Researcher: The target is a CheY-like receiver domain from Flavobacterium: MKDPKLLFYLDDDRDDLTFFKDAAAQLGHLVTTYTNAPDLMLDLNLAAEKPHAIFLDVHMPLVNGEEILAVLKQSNDWKNIPVVMISGAYPKKLVKQYTDSGADYLMKKRSTMPDLKTAIDEALQSLPMTSV

The starting design is a 71-residue minibinder: DDDDDEKKERLIRRFKRFEKLFIKILRRAIEDLKEARKSGDSEEIKQRKKNIKRFQRQWRKFERRFKKALR

Structure prediction before any mutation:
């Protein structure tokens, strides 16, 4: 049986959102995309269904993805939702910083569809088995 | 009903956590704008004002939709 996931992805770059959504759809997953943090937070607060994982871009105007990560992981309502950080690069110092802040996985951005599909699949397989 | 009141309290607590983050973001953005004004880069100043205004609109929409959901 296929195991489809509901994924949330926050990134201010619409091309990255579209590319990820297409790759995840080819893997059989549903993605809700967000270009701003208030829209993501509204859905998390009001939605009846929690996502299986949240993907967060590291760098956005005004909004630091790590700050969103911290708010989610400090909340009993959302701390059990796995969070994947997405960035073009990960210096070793930042790997430790995001892991210490509670990130469940650090994913690099990919420029080809096959690489992106592999990266998404690896990220989802690496996430903890957690209930919502 | 009591069940309804419990749901509303939970939603309000969640809202206040996000509100705290949004206030922090705005304070930082305002400080960054103040620093940009000292440098005199008119294009940076214009862009920072635009970003703040856009974020405030997004936050006001968040507040309106949340308050509607509480009713």
């Amino acid at each position: 049986m296929k195991d489809p996931k509901l994924l949330f992805y926050l990134d201010d770059d619409r091309d990255d959102l579209t590319f990820f959504k297409d790759a995840a759809a080819q893997l059989g997953h549903l993605v809700t995309t967000y270009t701003n943090a208030p829209d993501l937070m509204l859905d998390l607060n009001l939605a009846a269904e929690k996502p299986h994982a949240i993907f967060l871009d590291v760098h956005m105007p005004l909004v630091n993805g790590e700050e969103i990560l911290a708010v989610l992981k400090q909340s009993n309502d959302w701390k059990n939702i796995p969070v994947v950080m997405i960035s073009g690069a990960y210096p070793k110092k930042l790997v430790k910083q995001y892991t210490d802040s509670g990130a469940d996985y650090l994913m690099k951005k990919r420029s080809t569809m096959p690489d992106l599909k592999t990266a998404i699949d690896e990220a989802l397989q690496s996430l903890p088995m957690t209930s919502v | 009903d009591d069940d309804d009141d419990e749901k509303k309290e939970r939603l309000i607590r969640r809202f206040k956590r996000f509100e705290k983050l949004f206030i922090k973001i705005l304070r930082r953005a305002i400080e960054d704008l103040k620093e940009a004004r000292k440098s005199g880069d008119s294009e940076e100043i214009k862009q920072r004002k635009k970003n703040i205004k856009r974020f405030q609109r997004q936050w006001r929409k968040f507040e309106r939709r949340f308050k509607k959901a509480l009713r």

Where do they meet?

Modeller: Every structure and binding outcome here is a computational prediction, not a measurement. Two binder helices cover a hydrophobic patch that includes the target's Pro38, Met41, Leu42, Leu46, Leu62, Val71 and Trp78. Polar target residues such as Asp39, Asn45, Glu67 and Asp77 border it.

Researcher: Binder Asn51, in helix 2, rests against target Leu62. Suppose someone swaps in N51D. Is that a predicted upgrade for binding?

Modeller: No, a predicted downgrade, so the starting design remains the current lead. The mutant has no reliable placement on the target, leaving no contacts to explain why.

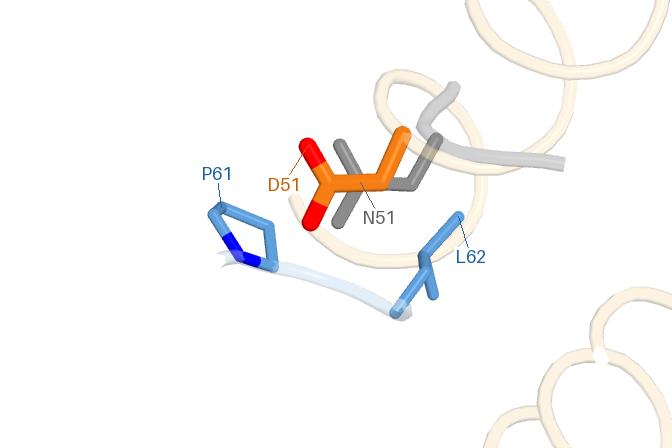
N51D is shown near target Pro61 and Leu62, with the old side chain gray, the new one orange and target residues blue. Each close-up shows one of several predicted models, with close polar atoms joined by dashes; the discussion ignores those that don't recur across predictions.

Researcher: Binder Phe18, in helix 1, touches target Met41, Val71 and Trp78. Does F18M leave binding unchanged?

Modeller: No, predicted binding goes down sharply, and no dependable bound arrangement emerges. Methionine is hydrophobic too, but its flexible chain probably cannot replace a broad, rigid ring.

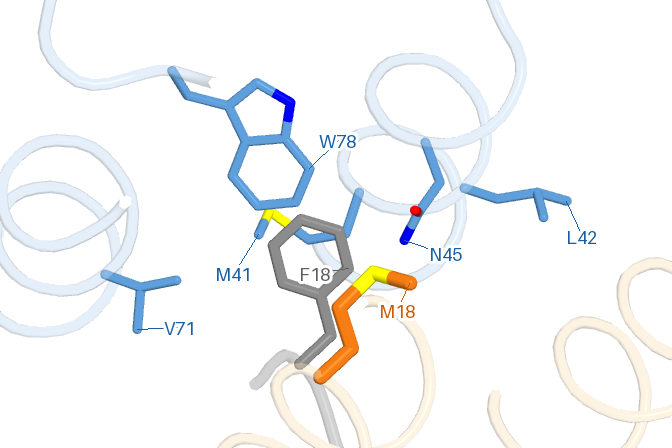
F18M appears with target Met41, Leu42, Asn45, Val71 and Trp78.

Researcher: In binder helix 2, Trp59 grazes target Pro38, while Leu70 makes no lasting contact. Does binding rise after W59V with L70V?

Modeller: Yes, predicted binding rises greatly, and this mutant becomes the current lead. Neither valine touches more than its predecessor. Elsewhere, binder Arg14 gains a hydrogen bond to target Asn45, binder Phe55 reaches target Val63, and binder Arg17 stops packing against target Ser75. Smaller side chains may let the helices settle better, though neither edit can be credited alone.

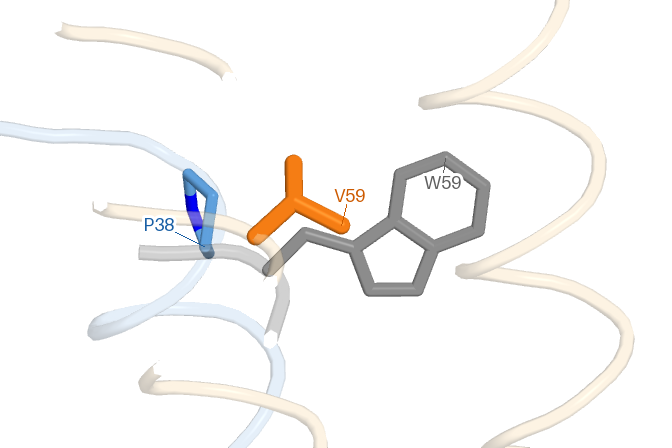
W59V is shown beside target Pro38.

Researcher: In helix 1, binder Arg17 hydrogen-bonds to target Ser75, and binder Arg28 bonds to the target's Leu62 backbone and forms a salt bridge with its Glu67. Would R17Y with R28L be an upgrade?

Modeller: No, more of a wash in the predictions, so neither is kept. Binder Tyr17 meets target Val71, binder Leu28 has no stable partner, and binder Leu21 loses target Met41. New packing may offset the lost polar bonds.

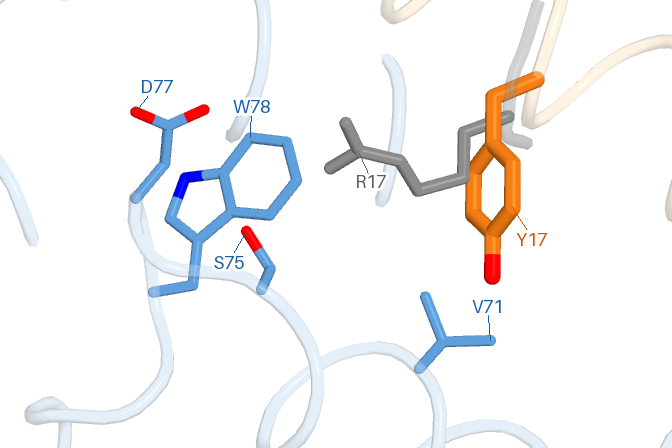
R17Y appears with target Val71, Ser75, Asp77 and Trp78.

Researcher: Binder Asn51 still touches target Leu62 in the current lead. Does N51D leave binding unchanged here?

Modeller: Yes, predicted binding is essentially unchanged, and the edit is not adopted. The aspartate keeps that contact. Its earlier cost apparently depends on the surrounding design.

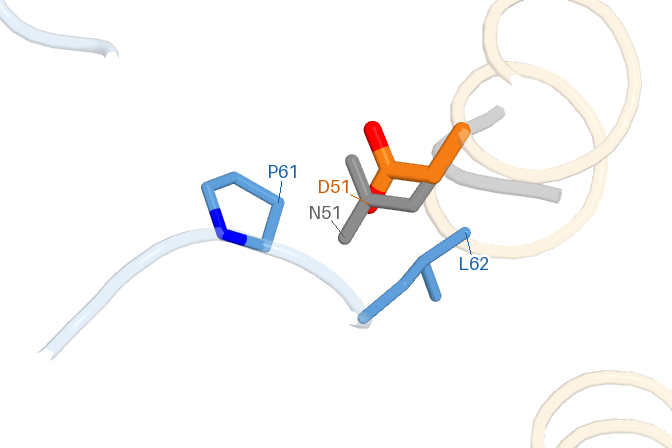
N51D is shown beside target Pro61 and Leu62.

Researcher: Binder Phe55, in helix 2, lies against target Pro38, Leu62 and Val63. Determine whether binding rises after F55P.

Modeller: No, it is predicted to fall steeply, with no trustworthy placement. Proline removes the ring and lacks the backbone hydrogen that helical bonding requires, so both packing and helix shape may suffer.

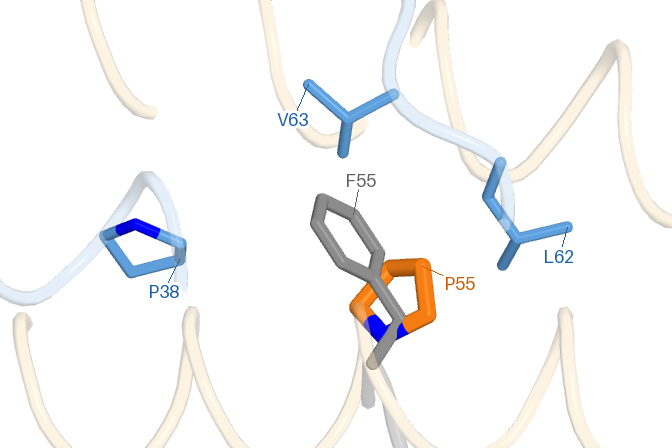
F55P is laid onto the earlier design's pose, with target Pro38, Leu62 and Val63.

Researcher: Binder Leu21, in helix 1, contacts target Met41 and Val71. Suppose someone swaps in L21Q. Is that an upgrade?

Modeller: No, a large predicted downgrade. The glutamine keeps target Val71 but loses Met41. A polar amide is probably costly to bury against these greasy side chains.

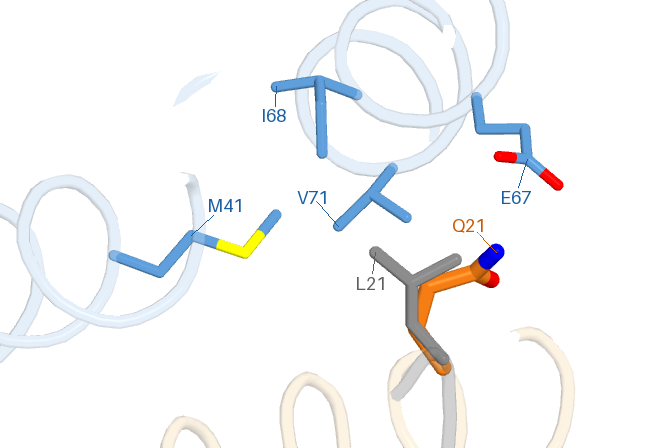
L21Q appears with target Met41, Glu67, Ile68 and Val71.

Researcher: Back at binder Phe55, over target Pro38, Leu62 and Val63, does F55L leave binding unchanged?

Modeller: No, computed binding goes far down, and the binder's position becomes uncertain. Leucine suits helices and is hydrophobic, so this result, alongside the proline one, suggests that the ring's size and shape matter.

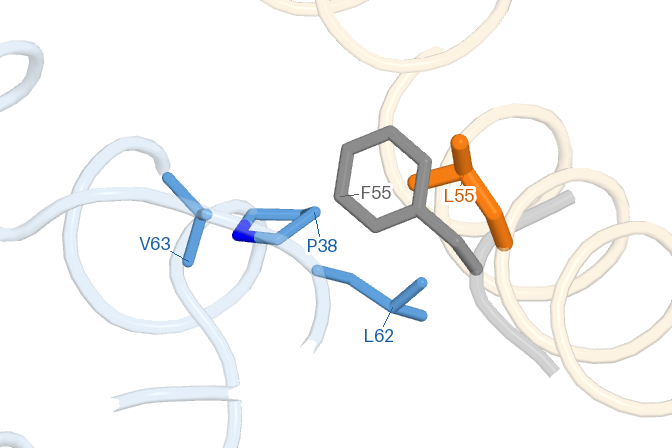
F55L is shown with target Pro38, Leu62 and Val63.

Researcher: Binder Arg14, in helix 1, lies along target Asn45, Asp77 and Trp78, hydrogen-bonding to the asparagine and pairing with the aspartate's charge. Binder Phe62, in helix 2, touches target Pro38 and Leu42. Does binding rise after R14I with F62L?

Modeller: No, predicted binding falls a long way. Both replacements keep their packing partners, but the arginine's polar bonds vanish. Binder Arg10 takes up target Asp77, while binder Arg17 loses target Ser75 and binder Leu21 loses target Met41. The missing polar bonds are a plausible cause, although F62L may contribute.

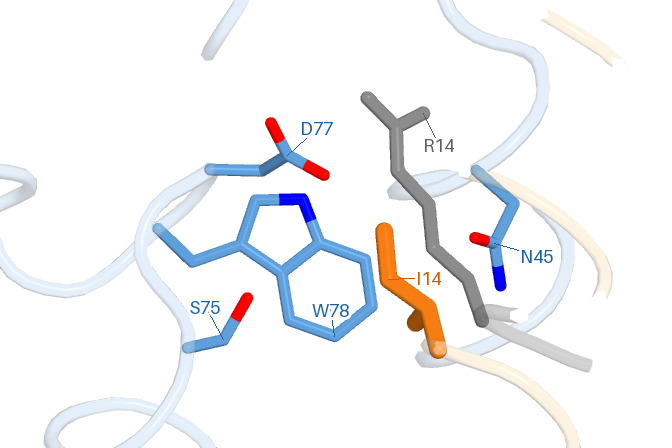
R14I appears with target Asn45, Ser75, Asp77 and Trp78.

Researcher: Take that same binder Arg14, along with binder Phe18 on target Met41, Val71 and Trp78. Would R14L with F18L be an upgrade?

Modeller: No, a severe downgrade in modelled binding. Binder Leu14 touches target Asn45 and Trp78 without polar bonds, and binder Leu18 reaches only target Met41. Binder Arg10 again pairs with target Asp77, but binder Arg17 loses target Ser75, and binder Leu21 leaves target Met41 and Val71. Helix 1 seems to loosen, though the edits' shares cannot be separated.

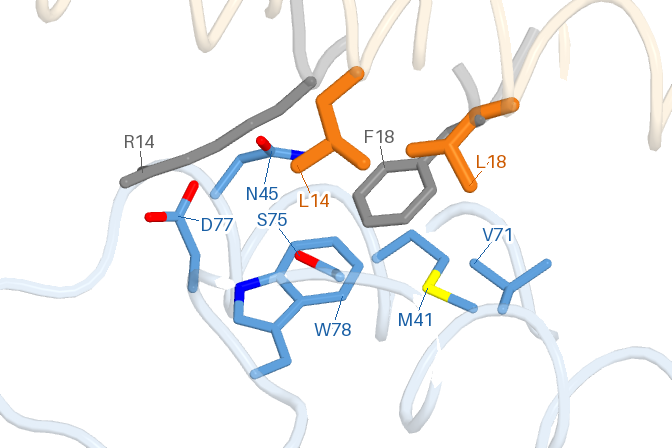
R14L and F18L are shown with target Met41, Asn45, Val71, Asp77 and Trp78.

Researcher: Binder Phe22, in helix 1, covers target Pro38 and Met41. Does F22I leave binding unchanged?

Modeller: No, predicted binding drops heavily. The isoleucine makes no persistent contact, binder Arg14 loses a hydrogen bond to target Asn45, and binder Phe55 loses target Val63. The shorter, branched side chain probably cannot span the gap, unsettling both helices.

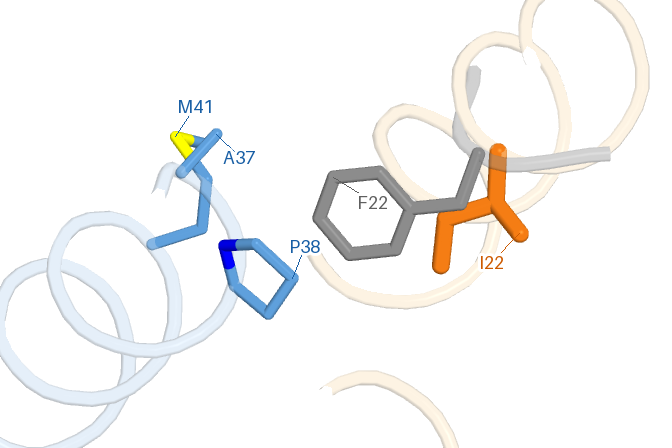
F22I appears with target Ala37, Pro38 and Met41.

Researcher: Binder Leu11, in helix 1, touches target Asn45 and Leu46, with a backbone hydrogen bond to the former. Determine whether binding rises after L11F.

Modeller: No, it is predicted to fall. The ring touches both residues, but that hydrogen bond goes. Binder Arg14 also loses its bond to the target's Asn45 backbone, and binder Ala69 leaves target Leu46. The rigid bulk may wedge this end apart.

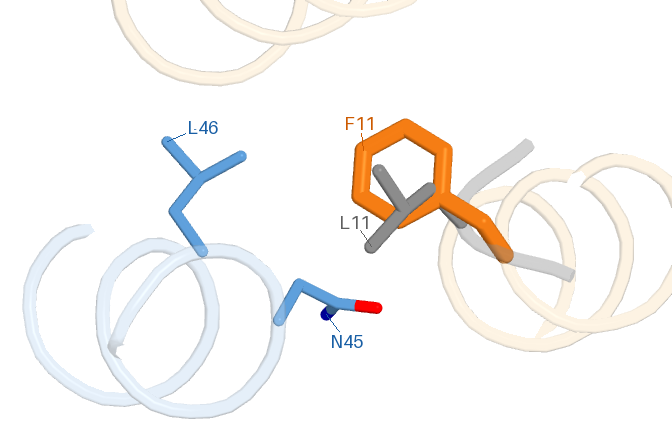
L11F is shown beside target Asn45 and Leu46.

Researcher: Binder Phe15, in helix 1, only brushes target Asn45. Suppose someone swaps in F15Q. Is that an upgrade?

Modeller: Yes, a predicted upgrade, and it joins the two valines in the current lead. The glutamine just skims target Leu42 and Asn45, so contacts do not explain the gain. A polar, helix-friendly residue may suit this marginal position better than an underused ring.

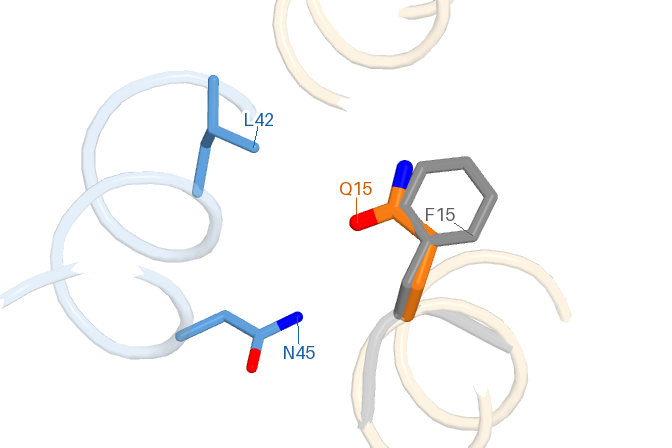
F15Q appears with target Leu42 and Asn45.

Researcher: Binder Lys24, in helix 1, forms a salt bridge with target Glu67, and binder Asn51 touches target Leu62. Does K24R with N51D leave binding unchanged?

Modeller: Yes, about unchanged in the predictions, and the current lead stands. The aspartate keeps target Leu62, while the arginine finds no regular partner. That salt bridge may be worth little, perhaps because water competes for the charges.

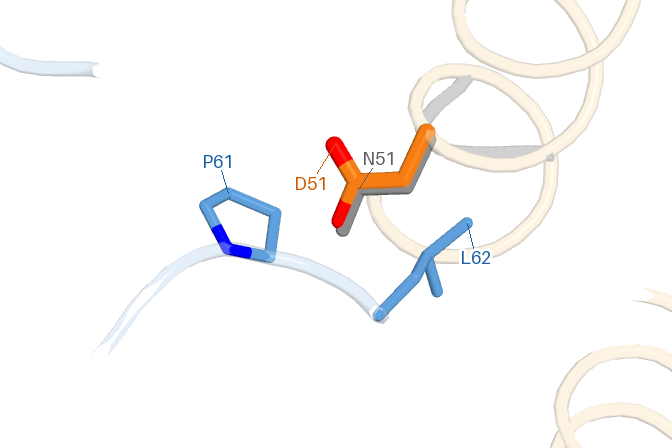
N51D is drawn with target Pro61 and Leu62.

Researcher: Binder Lys61, in helix 2, has a salt bridge to target Asp39. Does binding rise after K61R?

Modeller: No, predicted binding stays flat, so lysine remains. Arginine makes the same bridge, suggesting that either positive side chain serves.

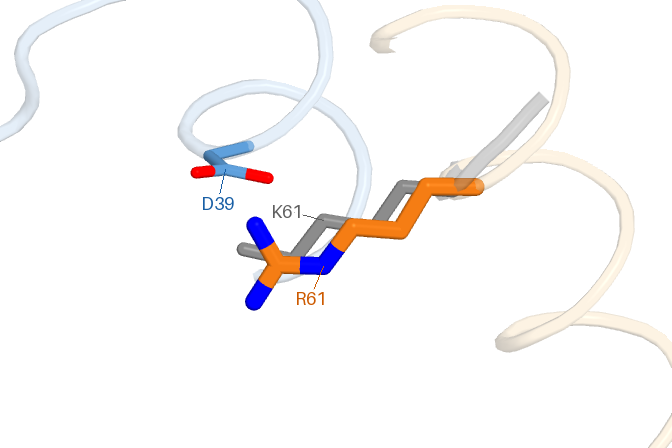
K61R is shown beside target Asp39.

Researcher: Binder Asn51 rests on target Leu62, which neighbouring binder Ile52 scarcely reaches. Would N51D with I52V be an upgrade?

Modeller: No, a predicted downgrade. The aspartate retains target Leu62, the valine has no sustained contact, and binder Ile25 picks up target Val63. These small shifts do not explain the loss. Trimming the isoleucine might weaken packing within the binder, but the aspartate could share the responsibility.

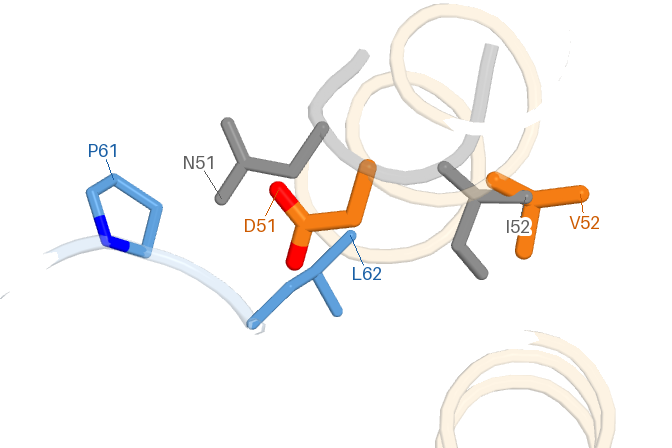
N51D and I52V appear with target Pro61 and Leu62.

Researcher: Binder Leu11 meets target Asn45 and Leu46, and binder Phe62 now covers target Pro38, Met41 and Leu42. Does L11R with F62M leave binding unchanged?

Modeller: Yes, computed binding is much the same, and neither edit is kept. The arginine preserves the leucine's contacts and adds hydrogen bonds to the target backbone at Asn45 and Leu46. The methionine holds target Pro38 and Leu42 but loses Met41. Binder Phe18 gains target Asn45 and binder Phe22 gains target Ala37, while binder Lys61 loses its salt bridge. Gains and losses may cancel.

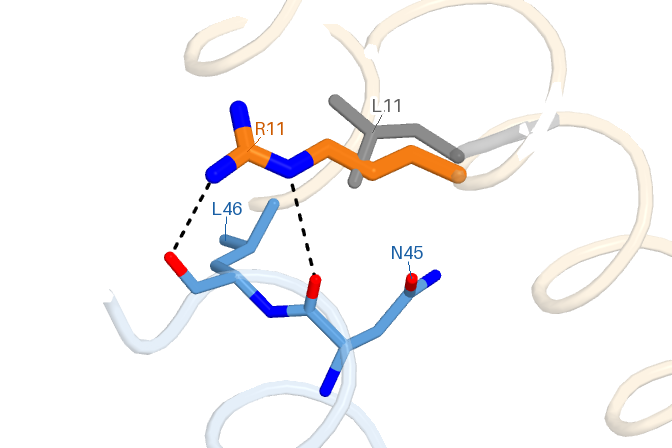
L11R is shown with target Asn45 and Leu46.

Researcher: Which design comes out best overall?

Modeller: The one carrying F15Q, W59V and L70V. It is predicted to bind far better than the start, with a confidently modelled interface. Its sequence is: DDDDDEKKERLIRRQKRFEKLFIKILRRAIEDLKEARKSGDSEEIKQRKKNIKRFQRQVRKFERRFKKAVR

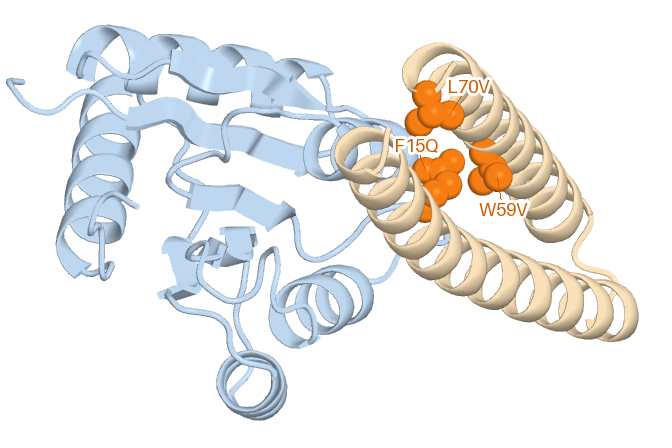
The whole final complex shows the target in pale blue and the binder in pale orange, with the F15Q, W59V and L70V side chains as orange spheres.

Researcher: What does this target want from a binder?

Modeller: The predictions favor an aromatic centre, with binder Phe18, Phe22 and Phe55 spread over the target's Pro38, Met41, Leu62, Val71 and Trp78. Beside them, they favor a hydrophobic residue like binder Leu21. Binder position 62 covers target Pro38 and Leu42, and it accepts methionine in place of phenylalanine, at least alongside L11R.

Around the rim, they favor binder Arg14, which combines packing with polar bonds to target Asn45 and Asp77, although it is only ever replaced together with another residue. Other charged positions look more forgiving, and binder position 61 takes lysine or arginine opposite target Asp39.

The predicted gains come from replacing bulky hydrophobic residues that hardly touch the target with smaller or more polar ones. The edits to avoid in the binder are shrinking those central rings, putting proline into a contact helix, making position 21 polar and crowding position 11 with a ring. Mutants carrying N51D are at best neutral for predicted binding.